Changes to a nanobody against Desulfovibrio LysC

The surface this nanobody covers on LysC, an Rz1-like lysis system protein from Desulfovibrio, combines a largely hydrophobic helical face near the C-terminus with a proline-rich segment that runs into another helix. All structures and binding changes described here come from computation, and none has been measured in the lab.

Target sequence: TWKKGLRNAELCLVMSSMTAIFGCSHPAPQPAVITPPRVLLEPCAEPQNSGATLELLKAGDTEGAALAHVRYAIAVREAMALCNSRLSAIRLYYDGMEEVLRE

Starting nanobody: QVQLVESGGGLVQAGGSLKVSCAASGRTRSIFFTAWFRQAPGKEREFVSGIFADGLLIYADSVKGRFTISRDNTKNTVSLQMDSLKPEDTAVYYCAAARLPSGDLSDPEEYNYWGQGTQVTVSS

Computed backbone of the complex, before any changes:
């Protein structure tokens, strides 16, 4: 992580008992690549359209088809809300990273 | 800089309910993710549930449907309501908080701050 990457840049201090202080060449600090937790980066869920609505319409069951469509629409809305929440969390992650870097 | 204090643990019979709470103080604005872990005797500390700063919730499969995490921002408190408790839920429950986690949220090393733990015991 960002924290761990910065700690590694101080390898000369770990080697001080071996005269590393004077003759030590630090690697140049490399930019840390800090990414949000991977659970936030998963693809958005895509609820399955099982074809149930269409099959019920073909069978003339208009009420059943309407209910199946409502269930699908609710699943899509919930999936979209979850996906938007993950985008919001990602935005907050980068806002928090700006605060950490200003310290 | 951030202090976490758990409360609410105790003894409860199987099938019962218990609520544990985690009060946060200090520089809590920097917390991105707050989580509950638990540790049964002889076992590793395991992730139970967590909440992101924006309110998104995560649950371990073993507790999904039985446990509910919630947050009260005015009191800086994250709570875990535990219903339908089983003897295997017996553990010390720990509150943990992370500023900028980038790895697996189930990994305890991702967390900057830990509470002292509160014992939950479920008897049969």
């Amino acid at each position: 992580t960002w924290k761990k990457g910065l700690r590694n840049a101080e390898l000369c201090l770990v080697m001080s008992s071996m005269t590393a202080i004077f003759g030590c060449s630090h690697p140049a600090p490399q930019p840390a690549v800090i990414t949000p937790p991977r659970v936030l980066l998963e693809p958005c869920a895509e609820p399955q359209n099982s074809g149930a609505t269409l099959e019920l319409l073909k069978a003339g069951d208009t009420e059943g088809a309407a209910l199946a469509h409502v269930r699908y629409a609710i699943a899509v809305r919930e999936a979209m809300a979850l996906c938007n929440s993950r985008l919001s969390a990602i935005r907050l992650y980068y806002d928090g990273m700006e605060e950490v870097l200003r310290e | 800089q951030v202090q976490l204090v758990e409360s609410g643990g105790g003894l409860v019979q199987a099938g019962g309910s218990l609520k544990v709470s985690c009060a946060a103080s200090g520089r809590t604005r920097s917390i991105f993710f707050t989580a509950w872990f638990r540790q049964a005797p002889g076992k590793e500390r395991e992730f139970v549930s967590g909440i992101f700063a924006d309110g998104l919730l995560i649950y371990a499969d073993s507790v999904k449907g039985r446990f509910t995490i919630s947050r009260d921002n005015t009191k800086n408190t994250v709570s875990l309501q535990m219903d339908s408790l089983k003897p295997e839920d017996t553990a010390v429950y720990y509150c943990a908080a992370a500023r900028l986690p980038s790895g697996d949220l189930s990994d305890p090393e991702e967390y900057n701050y830990w509470g002292q733990g509160t014992q939950v015991t479920v008897s049969s």

Numbering is sequential along each chain and follows no antibody scheme. Every change is in the binder, made on the best design so far.

1. Pro101Thr changes a CDR3 proline that rests on target Pro37 and hydrogen-bonds through its backbone to target Tyr93. With it in place, the binder is predicted to underperform the starting design. The mutant cannot be placed reliably on the target. Proline restricts the backbone, so it may hold the loop in a suitable shape.

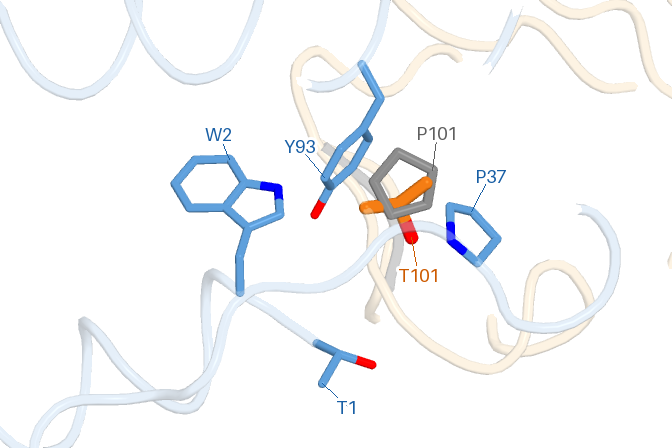
Pro101Thr with target Thr1, Trp2, Pro37 and Tyr93; in the close-ups the old side chain is gray, the new one orange and the target's residues blue. Each close-up shows one of several predicted models, with close polar atoms joined by dashes; the text goes by what most predictions agree on, which may be fewer bonds.

2. Ala53Val changes a CDR2 residue that grazes target Leu92, and Asp104Glu a CDR3 residue with no stable contact. The short version is better predicted binding, and both carry forward. Val53 packs against Leu92, while Glu104 has no steady partner yet. Binder Phe32 loses Leu92, and binder Asp54 loses target Ser88. Extra hydrophobic contact from valine is a plausible gain, though the changes are not tested separately.

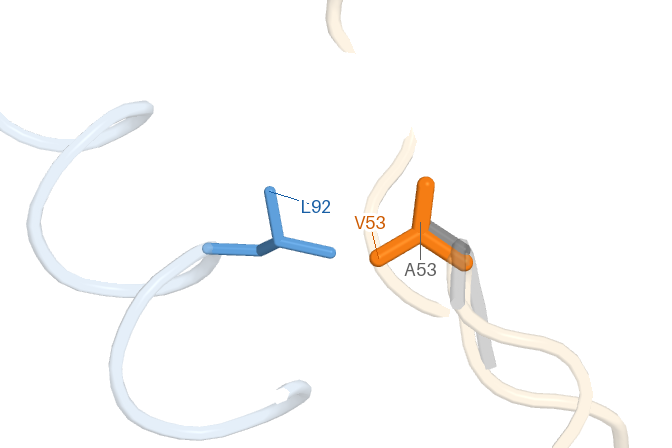
Ala53Val beside target Leu92.

3. Phe32Pro replaces the CDR1 ring lying among target Pro37, Leu40, Ala89 and Tyr93, and Leu105Trp enlarges a CDR3 residue on Pro37. The upshot is far worse predicted binding. No dependable binding geometry emerges. Proline could leave the hydrophobic patch unfilled, tryptophan could crowd it, or both.

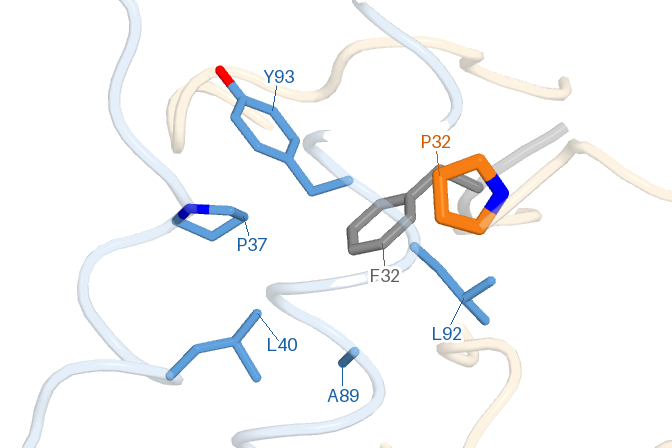
Phe32Pro with target Pro37, Leu40, Ala89, Leu92 and Tyr93.

4. Arg27Asn replaces a CDR1 residue salt-bridged to target Glu103, and Pro101Arg the proline contacting target Pro37 and Tyr93. This mutant is expected to bind far less tightly than the best design so far. Its position on the target is uncertain. Losing the proline again is a reasonable suspect, but the accompanying change prevents a clean assignment.

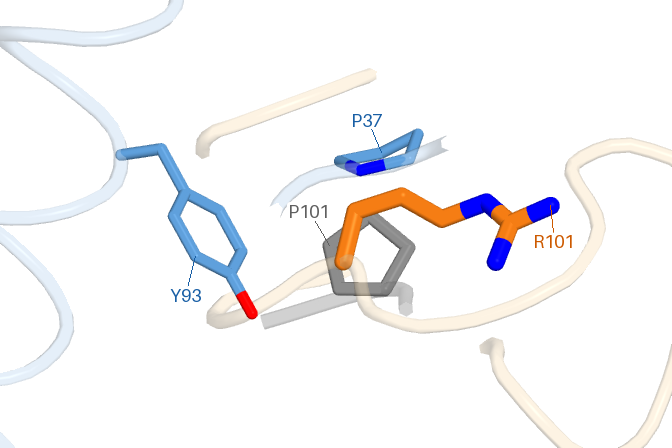
Pro101Arg with target Pro37 and Tyr93.

5. Ser30Asn in CDR1 and Asn112Asp in CDR3 change residues without lasting target contacts. As modeled, the pair enhances binding, and both are kept. Asn30 reaches target Glu99 and Val100, and binder Leu100 adds target Leu101, while Asp112 has no stable contact here. Broader coverage of the C-terminal helix may explain the gain, though neither change is isolated.

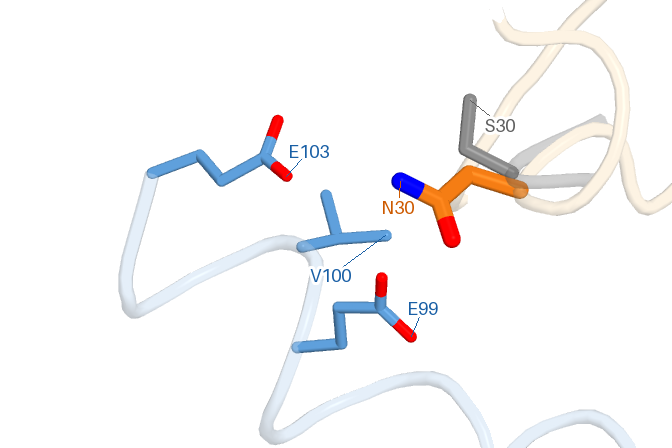
Ser30Asn with target Glu99, Val100 and Glu103.

6. Leu105Tyr changes the leucine that sits on target Pro37. Against the target, the mutant is predicted to perform far worse than the best design so far. Tyr105 contacts target Val39 instead. This single change suggests that leucine's particular fit on the proline ring matters, and that a bulkier aromatic cannot reproduce it.

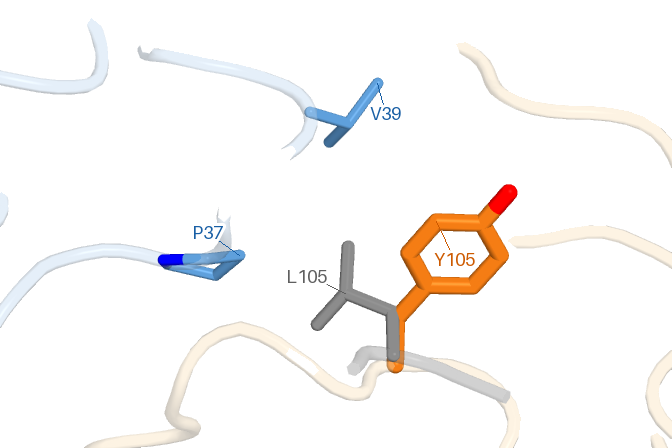
Leu105Tyr with target Pro37 and Val39.

7. Asp54Asn changes a CDR2 residue that packs against target Ala89 and hydrogen-bonds to its backbone. With it in place, the binder is predicted to outbind the best design so far, and it is retained. Asn54 still touches Ala89 and hydrogen-bonds to both the backbone and side chain of target Ser85. A neutral amide, able to donate as well as accept hydrogen bonds, probably suits this helix face better than a carboxylate. Further away, binder Ser102 gains a hydrogen bond to target Thr35, binder Gly103 pairs backbones with target Arg38, and binder Glu109 forms a salt bridge with target Lys4.

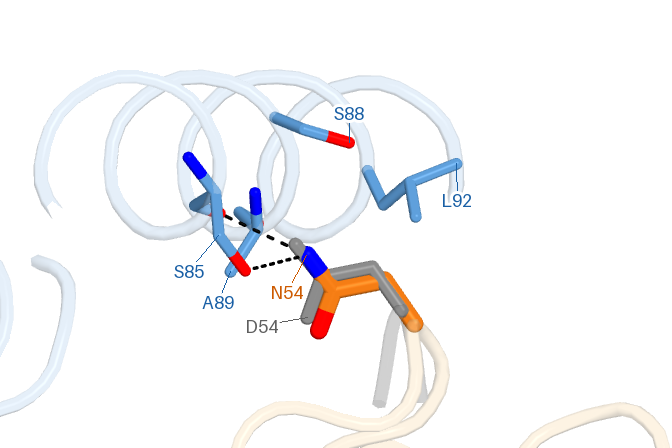
Asp54Asn with target Ser85, Ser88, Ala89 and Leu92.

8. Ile58Thr changes a CDR2 residue on target Val39, and Glu104Asp shortens a side chain that by now forms a salt bridge with target Arg38. In short, the prediction is little change in binding, and neither is adopted. Thr58 leaves Val39, Asp104 only brushes Arg38, and binder Ser102 loses a hydrogen bond to target Thr35. These contacts seem dispensable, unless a new one between binder Leu100 and target Ile34 compensates.

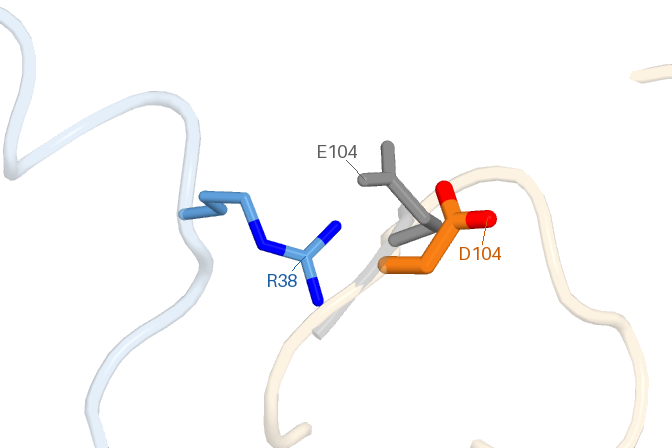
Glu104Asp beside target Arg38.

9. Gly103Leu adds a side chain where CDR3 pairs backbones with target Arg38, and Tyr111Gln changes a residue with no stable contact. Here the modeled binding is far worse. Leu103 keeps the backbone bond and touches target Thr35, while Gln111 finds no partner. Despite some new packing elsewhere, CDR1 loses its salt bridges to target Glu99 and Glu103, and binder Phe32 leaves target Leu40. Either change might reshape CDR3 and shift the whole binder.

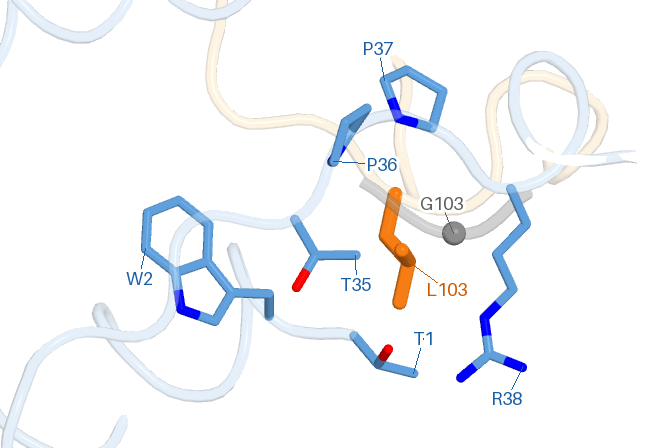
Gly103Leu with target Thr1, Trp2, Thr35, Pro36, Pro37 and Arg38.

10. Leu100Pro changes a CDR3 residue that packs among target Trp2, Tyr93, Met97, Val100 and Leu101, with backbone hydrogen bonds to the first two; Leu105Gln changes the leucine on target Pro37. The mutant should, by prediction, bind far less tightly than the best design so far. Pro100 touches only Tyr93, Gly96 and Met97 and loses the hydrogen bonds, while binder Pro101 loses its Pro37 and Tyr93 contacts. Gln105 stays on Pro37 but is polar. Proline's short reach and missing backbone NH may hurt, as may the weaker hydrophobic character at 105.

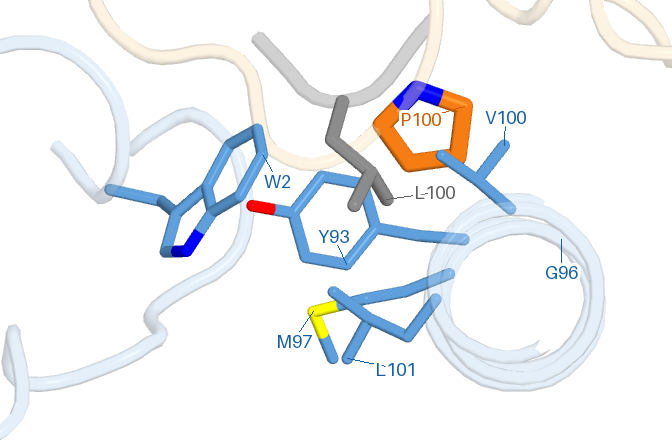
Leu100Pro with target Trp2, Tyr93, Gly96, Met97, Val100 and Leu101.

11. Arg27His changes the partner of target Glu103, and Pro101Trp the proline against target Pro37 and Tyr93. In the model, the pair severely impairs binding. His27 has no steady contact. Trp101 keeps the proline's contacts and adds a backbone bond to target Thr35, but binder Ser102 loses its bond to that backbone, and binder Leu100 loses its bond to target Trp2 and its packing on target Leu101. The large ring may unsettle its neighbors, although the two changes cannot be separated.

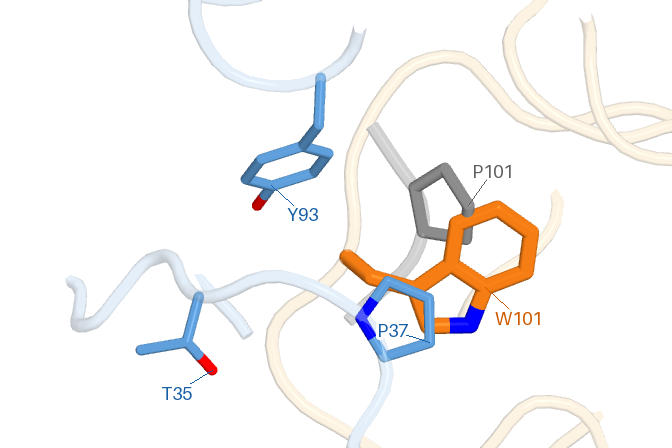
Pro101Trp with target Thr35, Pro37 and Tyr93.

12. Asn54Trp replaces the amide that bonds to target Ser85 and touches target Ala89. The mutant's computed performance against the target is far below that of the best design so far. No trustworthy placement results. An indole is probably too large for this spot and unable to reproduce the amide's hydrogen bonds.

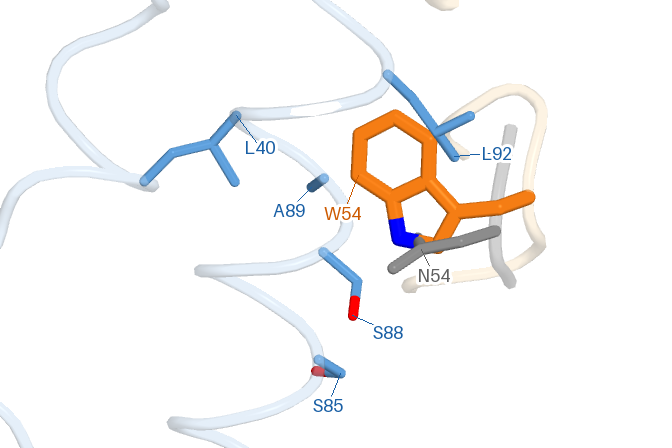
Asn54Trp with target Leu40, Ser85, Ser88, Ala89 and Leu92.

13. Arg27Thr replaces the arginine paired with target Glu103, and Ile58Asn the isoleucine on target Val39. With both in place, the binder is predicted to roughly match the best design so far, which stays. Thr27 loses contact and Asn58 only skims Val39, while binder Glu110 gains hydrogen bonds to target Thr1 and Lys3. Neither original contact seems essential, which points toward position 101 in the earlier mutants that changed both 27 and 101.

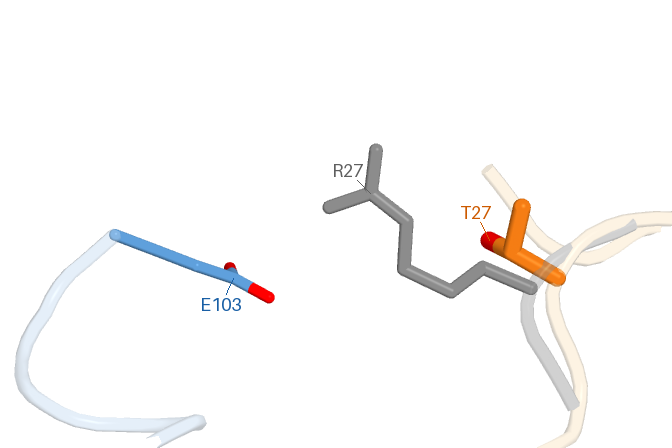
Arg27Thr beside target Glu103.

14. Leu100Phe changes the leucine nestled among target Trp2, Tyr93, Met97, Val100 and Leu101, and Ser102Tyr the serine hydrogen-bonded to target Thr35. The short version is much worse predicted binding. Phe100 touches only Gly96, Met97 and Val100, and Tyr102 merely grazes Thr35, Pro36 and Tyr93. Both positions lose their hydrogen bonds, and salt bridges to target Glu99 and Lys4 disappear. One or both rings probably keep CDR3 from seating closely.

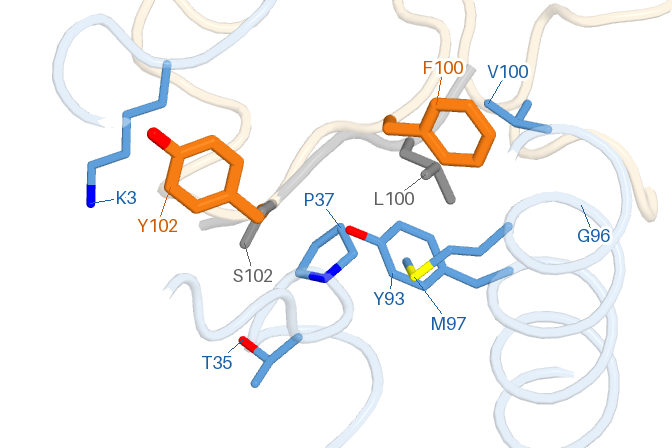
Leu100Phe and Ser102Tyr with target Lys3, Thr35, Pro37, Tyr93, Gly96, Met97 and Val100.

15. Pro101Phe changes the proline that contacts target Pro37 and Tyr93. The result is worse predicted binding. Phe101 keeps those contacts and bonds to the backbone of target Thr35, and a few contacts appear elsewhere. However, binder Ser102 loses its Thr35 bonds and binder Leu100 its bond to target Trp2. Since polar, charged and aromatic replacements all fare poorly, proline probably serves by positioning the surrounding loop.

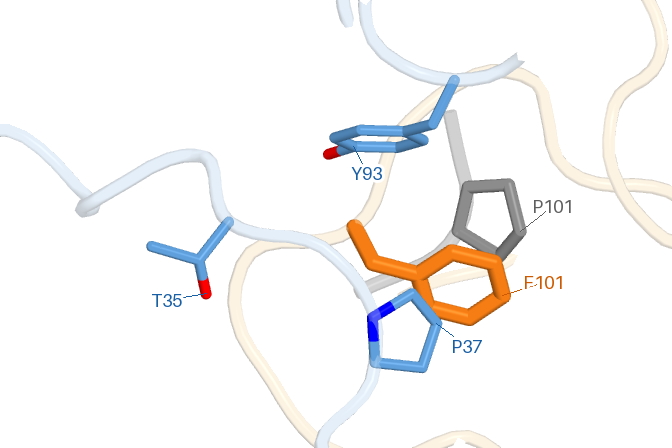
Pro101Phe with target Thr35, Pro37 and Tyr93.

16. Arg27Lys changes the partner of target Glu103, and Asn54Lys the amide against target Ser85 and Ala89. This mutant is expected to bind much less tightly than the best design so far. Lys27 hardly reaches Glu103. Lys54 abandons Ser85 for target Leu92, which binder Val53 no longer touches, and CDR3 loses bonds to target Thr35 and Lys4. Given the apparent tolerance at 27, the long, charged chain at 54 is the likelier cause.

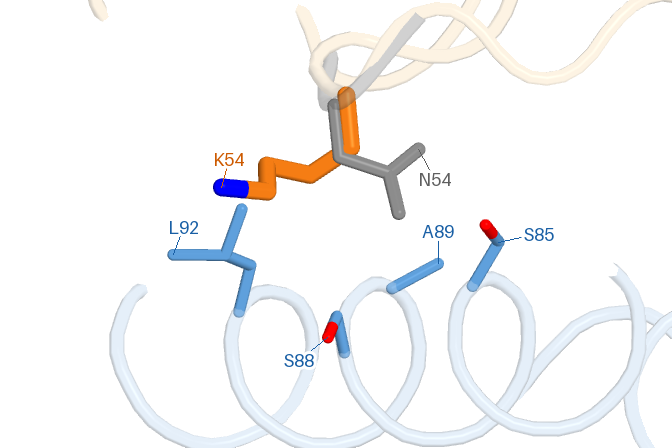
Asn54Lys with target Ser85, Ser88, Ala89 and Leu92.

17. Asn30Tyr changes the residue on target Glu99 and Val100, and Asn54Val the one bonded to target Ser85. Modeled together, they greatly impair binding. Tyr30 keeps only Glu99, and Val54 packs on target Ser88, Ala89 and Leu92 without hydrogen bonds. Binder Arg29 loses its salt bridge to Glu99, and binder Leu100 loses some contacts. Packing at 54 seems no substitute for the amide, though tyrosine may share the blame.

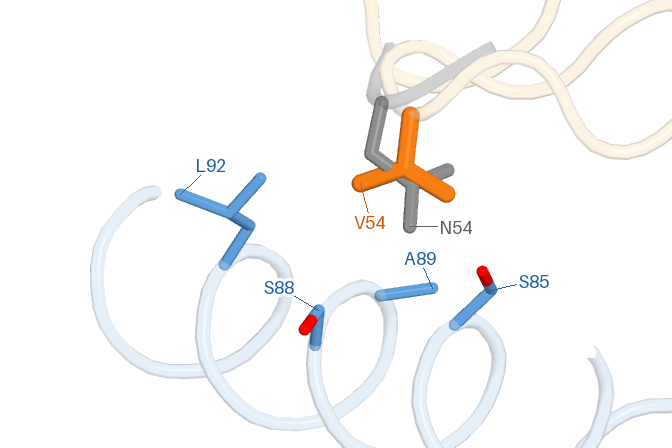
Asn54Val with target Ser85, Ser88, Ala89 and Leu92.

The best design overall is mutant 7, carrying Ser30Asn, Ala53Val, Asp54Asn, Asp104Glu and Asn112Asp. Its predicted binding is far better than that of the start, though the modeled interface is only moderately certain.

Final nanobody: QVQLVESGGGLVQAGGSLKVSCAASGRTRNIFFTAWFRQAPGKEREFVSGIFVNGLLIYADSVKGRFTISRDNTKNTVSLQMDSLKPEDTAVYYCAAARLPSGELSDPEEYDYWGQGTQVTVSS

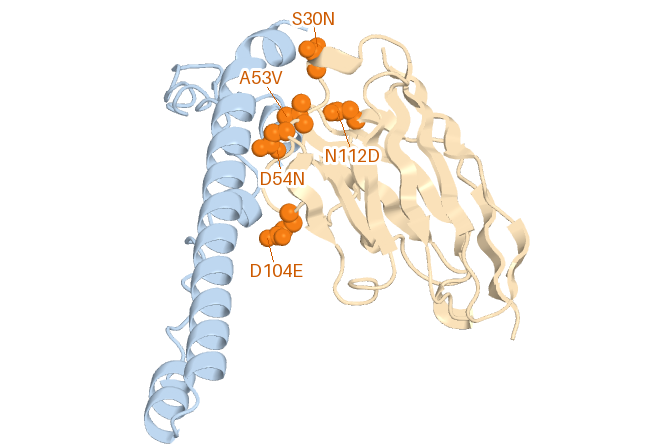
The whole final complex, with the target pale blue, the binder pale orange and side chains that differ from the start as orange spheres.

For this target, the predictions favor closely fitting hydrophobic side chains at the center: binder Phe32 among target Pro37, Leu40, Ala89, Leu92 and Tyr93; binder Leu100 among target Trp2, Tyr93, Met97, Val100 and Leu101; and binder Pro101 and Leu105 on target Pro37. They also favor a small neutral amide at binder position 54, bonding to target Ser85. The evidence is clearest at 54, 101 and 105, where single changes were tested.

Paired changes give weaker support for binder Val53 on target Leu92, Asn30 on the target's C-terminal helix, and small residues at 102 and 103 along target Thr35 to Arg38. At the rim, binder Glu104, Glu109 and Asp112 pair with target Arg38, Lys4 and Lys3, but their individual worth is unresolved, and binder positions 27 and 58 appear tolerant. The predictions argue against replacing binder Pro101, putting bulky aromatics into the contacting stretch of CDR3, or placing a large, charged or purely hydrophobic side chain at 54.